# Designing a minibinder for a Streptomyces ricin-type beta-trefoil lectin domain protein

Target sequence: MTRYLRAATALGAISLFGLGVTAAPASAAGFGPIKHSVTGKCIDVKGGSTQVHALILQWGCHGGSNQAWLKVPVSGGFQLLNQNSGLCLDISSNTAQVPNGTGLQLFGCDIAAVWQLKDPFGNAGQLQHVASGKCIDLESGSAADGARIQMWDCFTNNTNQIWTMPA

Starting binder, 68 residues: MDLEEISPGVYRTRVNGKIVDITVLEQEDGTVWVILVFEARAKVKKVKAEPDKSLREYAEEILEEFLR

In silico complex, binder last:
């Protein structure tokens, strides 16, 4: 029952009720970058690969589809669908035991990892792998393009593990 | 098996009592994403938009494939 005013034009059109207009489905689709909280850089599929097992790294954000991810709600959490490849963010190991330092990859969404965001109040926090309890971690907090992204034990207040989800 | 449109471009049905949700996302570049979710899994298709094909028809196709 909260009323919202919403522009029907770029600047000032006002709609009072019933504005469930999804006139911009692409924007509402939620494909967008996942950015590191400190470096401001993106989770990137190396070389724009569309292949299963493609490597995942940090790279400067450039708006490309290989850096665009959609949060797909599933039972127990969500999957992260890569716009360029149609594949999902996964880990490079079995889900039962995931050693610290395990890499990330692209894999089919039918069996790829399920994630949760450990942030009770917003869209930024630790991206936790549900099956193993490990978190996506920027190795050594490196600001370099090409820096490794890995699975690691989740640590409170570890900014290496804080990511901002797409809007 | 009937698909209920539960929001624009999002369709729901039940298979053996369990929810199946299908999201059809049409992009400005002519790409259509068709995302079927069942339990902890997703089936994903990325296709070109076809003339005379409704969002519901994309949802029906991926459901039929899932049920095969």
């Amino acid at each position: 029952m909260t009323r919202y005013l919403r522009a029907a034009t770029a600047l000032g059109a006002i709609s009072l009720f019933g504005l469930g207009v999804t006139a911009a489905p692409a924007s509402a689709a939620g494909f967008g970058p996942i950015k590191h909280s400190v470096t401001g850089k993106c989770i990137d599929v190396k070389g724009g690969s569309t292949q299963v097992h493609a490597l995942i790294l940090q790279w400067g954000c450039h708006g490309g589809s290989n850096q665009a991810w959609l949060k797909v709600p599933v039972s127990g959490g969500f999957q992260l669908l890569n716009q360029n490849s149609g594949l999902c963010l996964d880990i490079s190991s079995n889900t039962a035991q995931v050693p610290n330092g395990t890499g990330l990859q692209l894999f089919g969404c039918d069996i790829a990892a399920v994630w949760q965001l450990k942030d009770p109040f917003g869209n930024a926090g630790q991206l936790q792998h549900v099956a193993s309890g490990k978190c996506i971690d920027l190795e050594s907090g490196s600001a370099a393009d090409g820096a490794r992204i890995q699975m690691w034990d989740c640590f409170t207040n570890n900014t290496n593990q804080i990511w901002t989800m797409p809007a | 098996m009937d698909l209920e449109e539960i929001s624009p471009g999002v369709y729901r049905t039940r298979v053996n009592g369990k929810i199946v949700d299908i999201t059809v996302l049409e992009q400005e570049d002519g790409t259509v994403w068709v995302i079927l979710v069942f339990e902890a899994r997703a089936k994903v298709k990325k296709v070109k938009a076809e003339p005379d094909k409704s969002l519901r028809e994309y949802a029906e196709e991926i459901l039929e494939e899932f049920l095969r």

The site on this lectin domain protein combines a hydrophobic patch (target F31, V72, V74 and L81) with loops carrying S75, Q83, C109 and D110. The binder meets it mainly through strands 4 and 5 and the loop between them.

All structures and binding changes here are computed predictions, not observations. Each trial alters the best design so far, called the reference, which is initially the starting binder.

## The binder's loops and strand 5

Trial 1. Binder P8 lies in a loop, with no lasting target contact. Does P8Q raise predicted binding?

Result: It doesn't; binding is flat. Q8 also stays clear of the target. The pose shifts and binder A42 gains a backbone hydrogen bond to target Q79, to no net benefit.

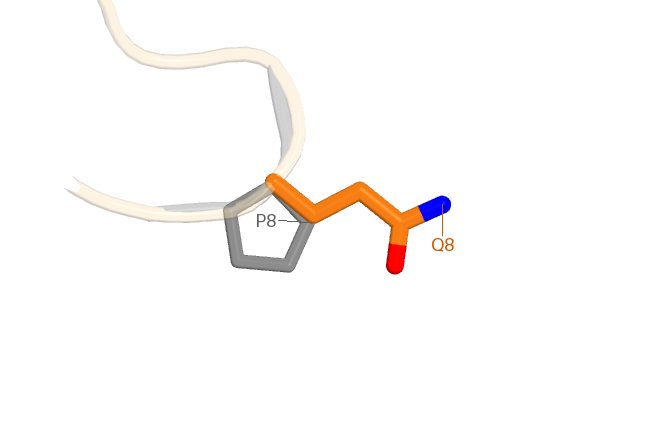
P8Q, with the old binder laid onto the new pose and no target residue near enough to draw; close-ups show old side chains gray, new ones orange and target residues blue. Throughout, dashed lines are the polar contacts of just the one model drawn; the text follows the consensus of the predictions, so the two can differ.

Trial 2. Binder E26 (strand 3) grazes target P25, and loop residue E39 bonds backbone to backbone with target S75. In strand 5, R41 rests against target D110 and hydrogen-bonds to its backbone, while A42 pairs with the backbone of C109 and D110. Would E26Y+E39R+R41Q+A42V be an upgrade?

Result: No, a large predicted downgrade, with no reliable pose. Branched valine may crowd the backbone pairing at 42, but no substitution can be singled out.

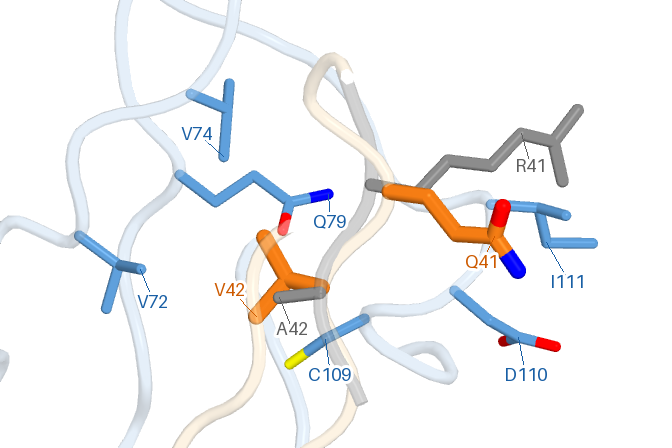
A42V and R41Q laid onto the earlier pose, near target Q79, C109 and D110.

Trial 3. Binder L25 (strand 3) brushes target A29 and L70, loop residues E39 and A40 meet target S75, and A42 makes its backbone pairing. Should L25R+E39Q+A40H+A42Y be avoided?

Result: Yes, predicted binding drops sharply, and the binder cannot be placed with confidence. Bulky rings replacing the alanines may not fit so close to the target.

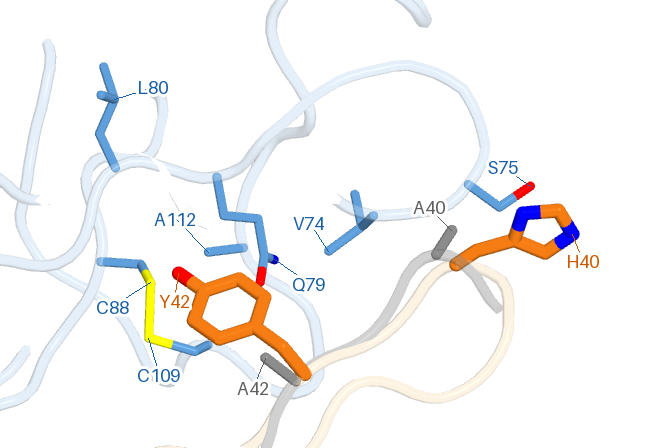
A42Y and A40H laid onto the earlier pose, near target S75, Q79 and C109.

Trial 4. Binder L25, A40, R41 and A42 still have those same contacts. Does L25F+A40L+R41N+A42K raise predicted binding?

Result: It doesn't; it lowers it greatly, leaving no trustworthy pose. Enlarging A42 is common to trials 2 through 4, which suggests limited room there without proving it.

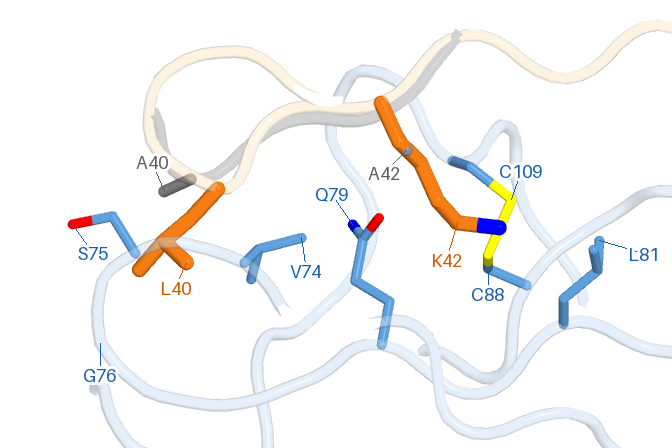
A42K and A40L laid onto the earlier pose, near target S75, Q79 and C109.

Trial 5. Binder A42 holds target C109 and D110 through its backbone. Would A42S alone be an upgrade?

Result: Yes, a predicted upgrade, and it becomes the reference. In a shifted pose, S42 keeps the pairing and hydrogen-bonds to target Q79 through both backbone and side chain. Serine probably suits the spot by offering a hydroxyl with little extra bulk.

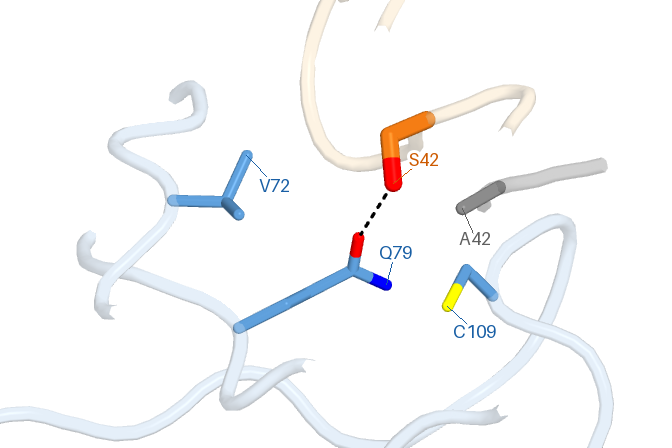
A42S beside target V72, Q79 and C109.

## The binder's sheet and its margins

Trial 6. Binder R41 leans on target D110, while S7 (strand 1), V10 (strand 2) and D52 (a loop) make no steady contact. Should S7P+V10S+R41I+D52A be avoided?

Result: Not necessarily; it is predicted to be neutral, so the reference stands. The pose moves, I41 still lies against target D110, and the others stay out of contact. Position 41 apparently needs no positive charge here.

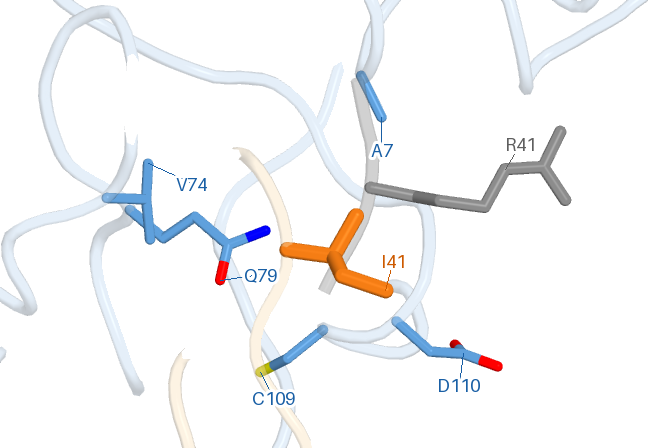
R41I near target Q79, C109 and D110.

Trial 7. Binder S7 and I19 (strand 3) are off the interface, L25 skims target A29 and L70, and R41 rests on target D110. Does S7G+I19K+L25A+R41K raise predicted binding?

Result: It doesn't; binding falls steeply, and no dependable pose emerges. The contacts don't explain this, though losing hydrophobic side chains at 19 and 25 could weaken the binder's own sheet.

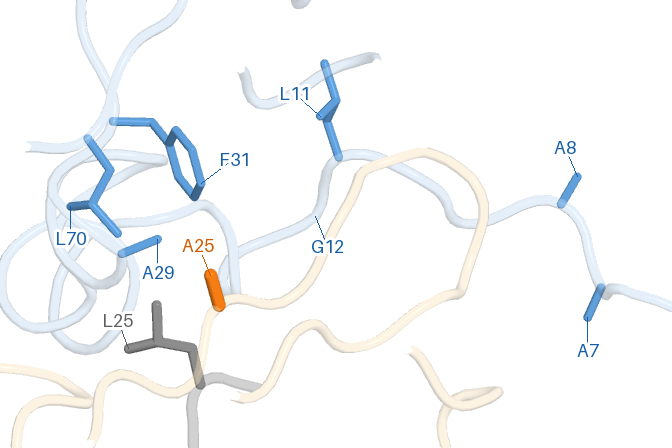
L25A near target A7, A29, F31 and L70.

Trial 8. Binder W33 (strand 4) covers target F31, L81, Q83 and G86, and S42 bonds to target Q79, C109 and D110. In the loops, P8 grazes target R6 and E50 is free. Would P8F+W33S+S42W+E50N be an upgrade?

Result: No, a major predicted downgrade, without a credible pose. Removing the aromatic ring at 33 or forcing one in at 42 could each be responsible.

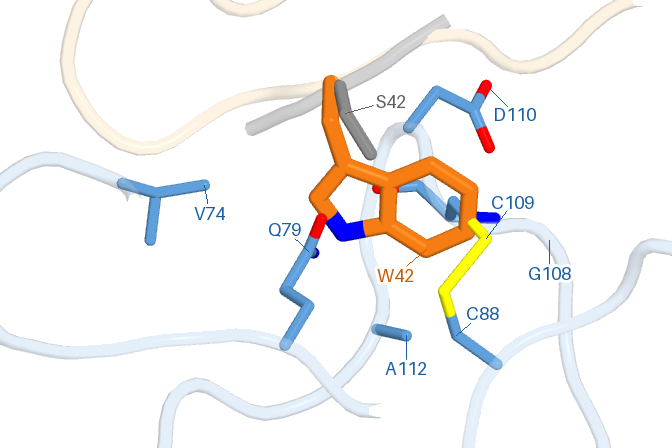
S42W laid onto the earlier pose, near target Q79, C109 and D110.

Trial 9. Binder L55, in the helix, has no regular contact with the target. Should L55I be avoided?

Result: Not necessarily; predicted binding hardly changes. The pose shifts and I55 brushes target L5, probably too lightly to matter.

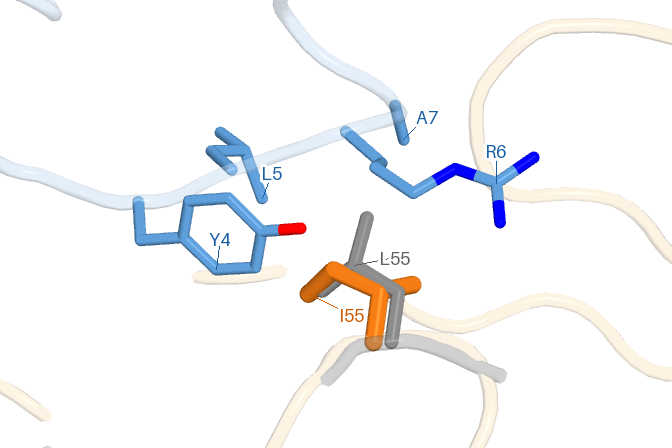
L55I near target Y4, L5, R6 and A7.

Trial 10. Binder P51 sits in a loop, also without steady contact. Does P51Q raise predicted binding?

Result: It doesn't; binding stays level. Q51 gains no partner, and binder A40 loses its contact with target S75 at no evident cost.

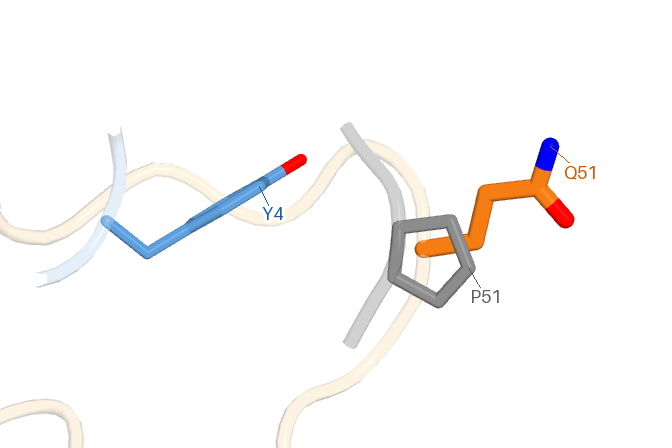
P51Q near target Y4.

## The patch around target L81

Trial 11. Binder W33 spreads across target F31, L81, Q83 and G86. Would W33F be an upgrade?

Result: Yes, a large predicted upgrade, and it joins A42S in the reference. F33 keeps only target F31 and Q83. As the pose shifts, binder K46 gains a hydrogen bond to the backbone of target N84, while S42 loses its bond to target C109. The smaller ring may let the sheet settle better while preserving aromatic contact.

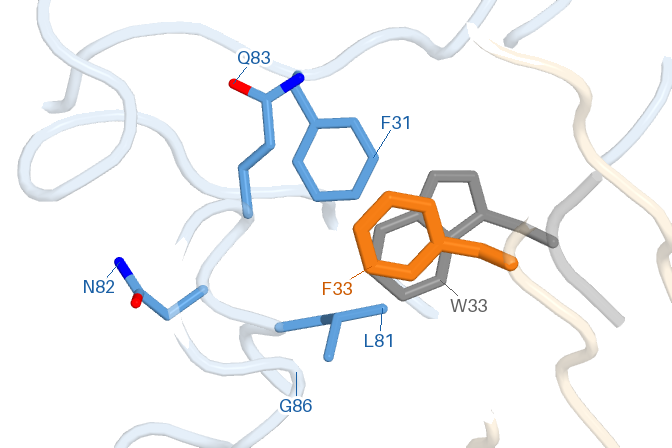
W33F among target F31, L81, Q83 and G86.

Trial 12. Binder V44, in strand 5, nestles against target L81 and C109. Should V44F be avoided?

Result: Yes, predicted binding drops a long way. In an altered pose, F44 keeps target L81 but trades C109 for G86. The ring is probably too large for the space valine fills.

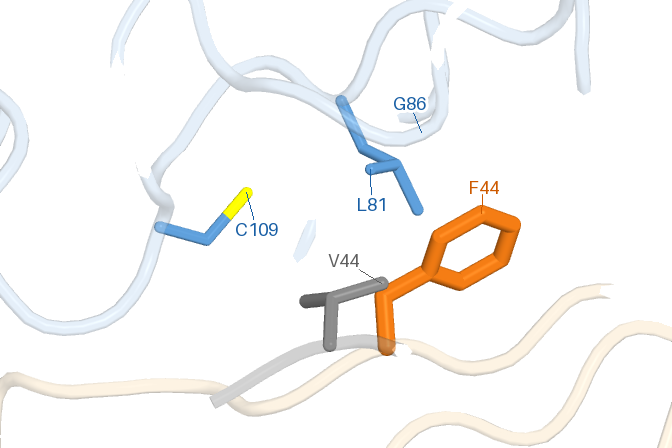
V44F beside target L81, G86 and C109.

## The target's S75 loop and N-terminal segment

Trial 13. Binder E39 pairs with the backbone of target S75 and A40 lies against that residue, while P8 and L55 make no steady contact. Does P8E+E39K+A40D+L55F raise predicted binding?

Result: It does, and all four substitutions enter the reference. K39 and D40 keep the S75 contacts, E8 grazes target Y4 and R6, and F55 stays clear. With the pose shifted, binder R41 reaches target V114 and hydrogen-bonds to the backbone of A112. Binder K46 meets target G86, while I35 leaves target V72. The gain may come from this reseating, but no single substitution can be credited.

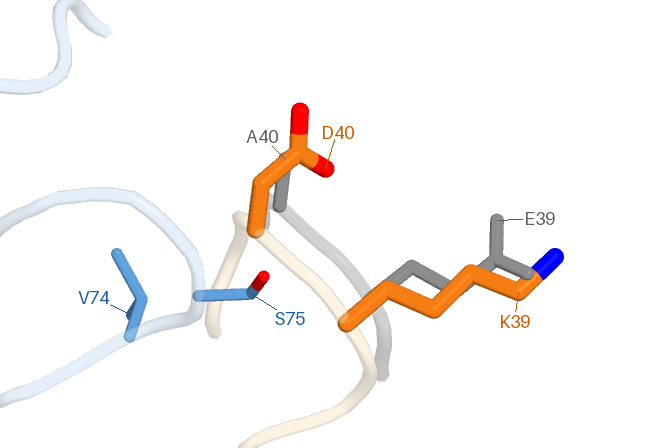
A40D and E39K beside target V74 and S75.

Trial 14. Binder E26 now just brushes target L5. Would E26F be an upgrade?

Result: No, more of a wash in the prediction. The pose shifts and F26 finds no lasting partner, so the ring seems to have nothing to bury against.

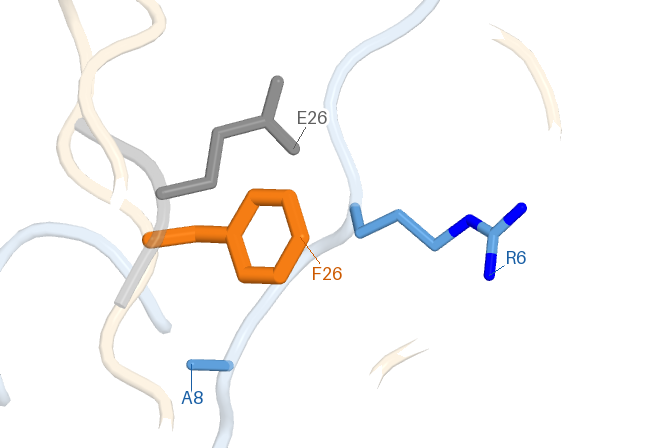
E26F near target R6 and A8.

Trial 15. Binder Y58, in the helix, has no consistent target contact. Should Y58W be avoided?

Result: Not necessarily; it is computed to be neutral. W58 likewise stays off the target, despite a change in pose.

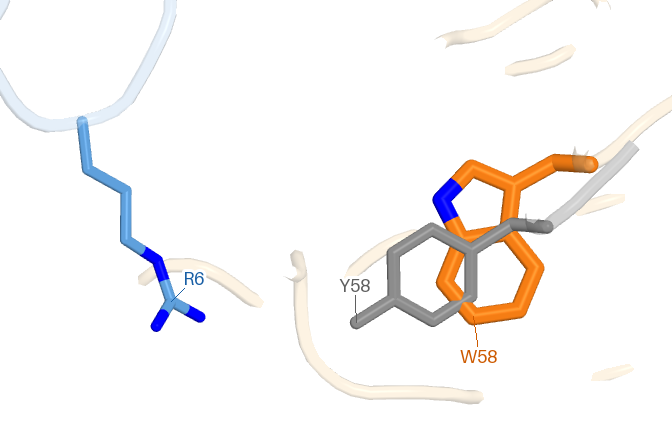
Y58W near target R6.

Trial 16. Binder F55, also in the helix, makes no steady contact. Does F55S raise predicted binding?

Result: It doesn't; binding is about the same, and the reference stands. The pose shifts, but S55 makes no contact either. This suggests F55 is not needed for the gain in trial 13.

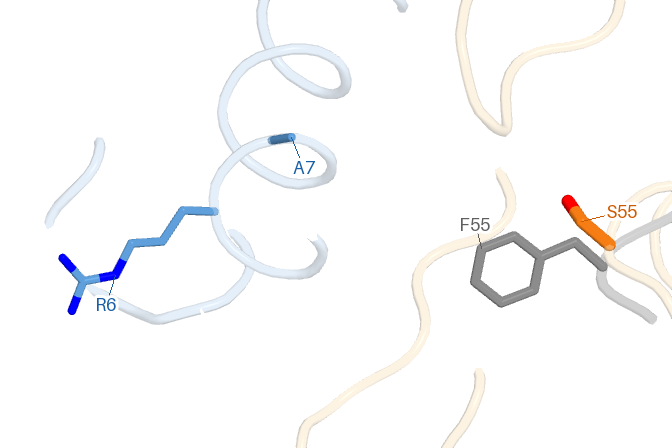
F55S near target R6 and A7.

## The whole interface

The best design, from trial 13, carries P8E+W33F+E39K+A40D+A42S+L55F. It is predicted to bind far better than the starting binder, with a confidently modelled interface.

Final sequence: MDLEEISEGVYRTRVNGKIVDITVLEQEDGTVFVILVFKDRSKVKKVKAEPDKSFREYAEEILEEFLR

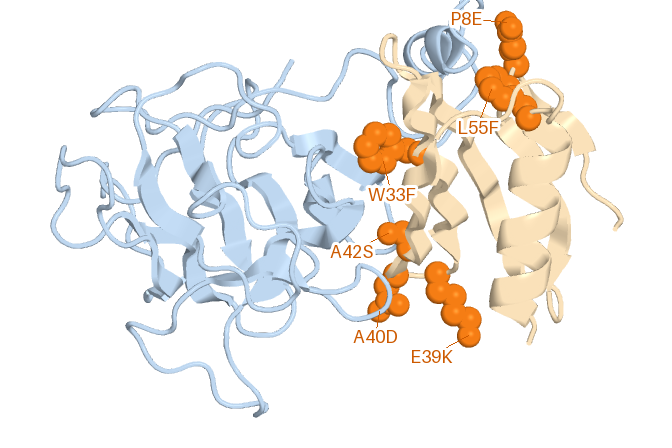
The final complex, with the target pale blue, the binder pale orange and side chains that differ from the start as orange spheres.

What does this target want from a binder? The predictions favor moderately sized hydrophobic side chains along strands 4 and 5. Phenylalanine outperforms tryptophan at binder position 33, against target F31 and Q83. Valine outperforms phenylalanine at 44, against target L81 and C109. Binder I35 and V37 cover target L81 and V74, and V10 and L25 meet the target's N-terminal segment, though none of these is tested alone.

Around that core, the predictions favor hydrogen bonds, many to the target's backbone. Position 42 does best with a small, polar serine that reaches target Q79 while pairing with D110. Binder K39 pairs with target S75, R41 bonds to A112, K46 to Q83 and N84, and Q27 to Q83.

The predictions argue against extra bulk at 44 and probably at 42, where every residue larger than serine fares badly, though always alongside other substitutions. Single substitutions at the outlying binder positions 8, 26, 51, 55 and 58 make little predicted difference.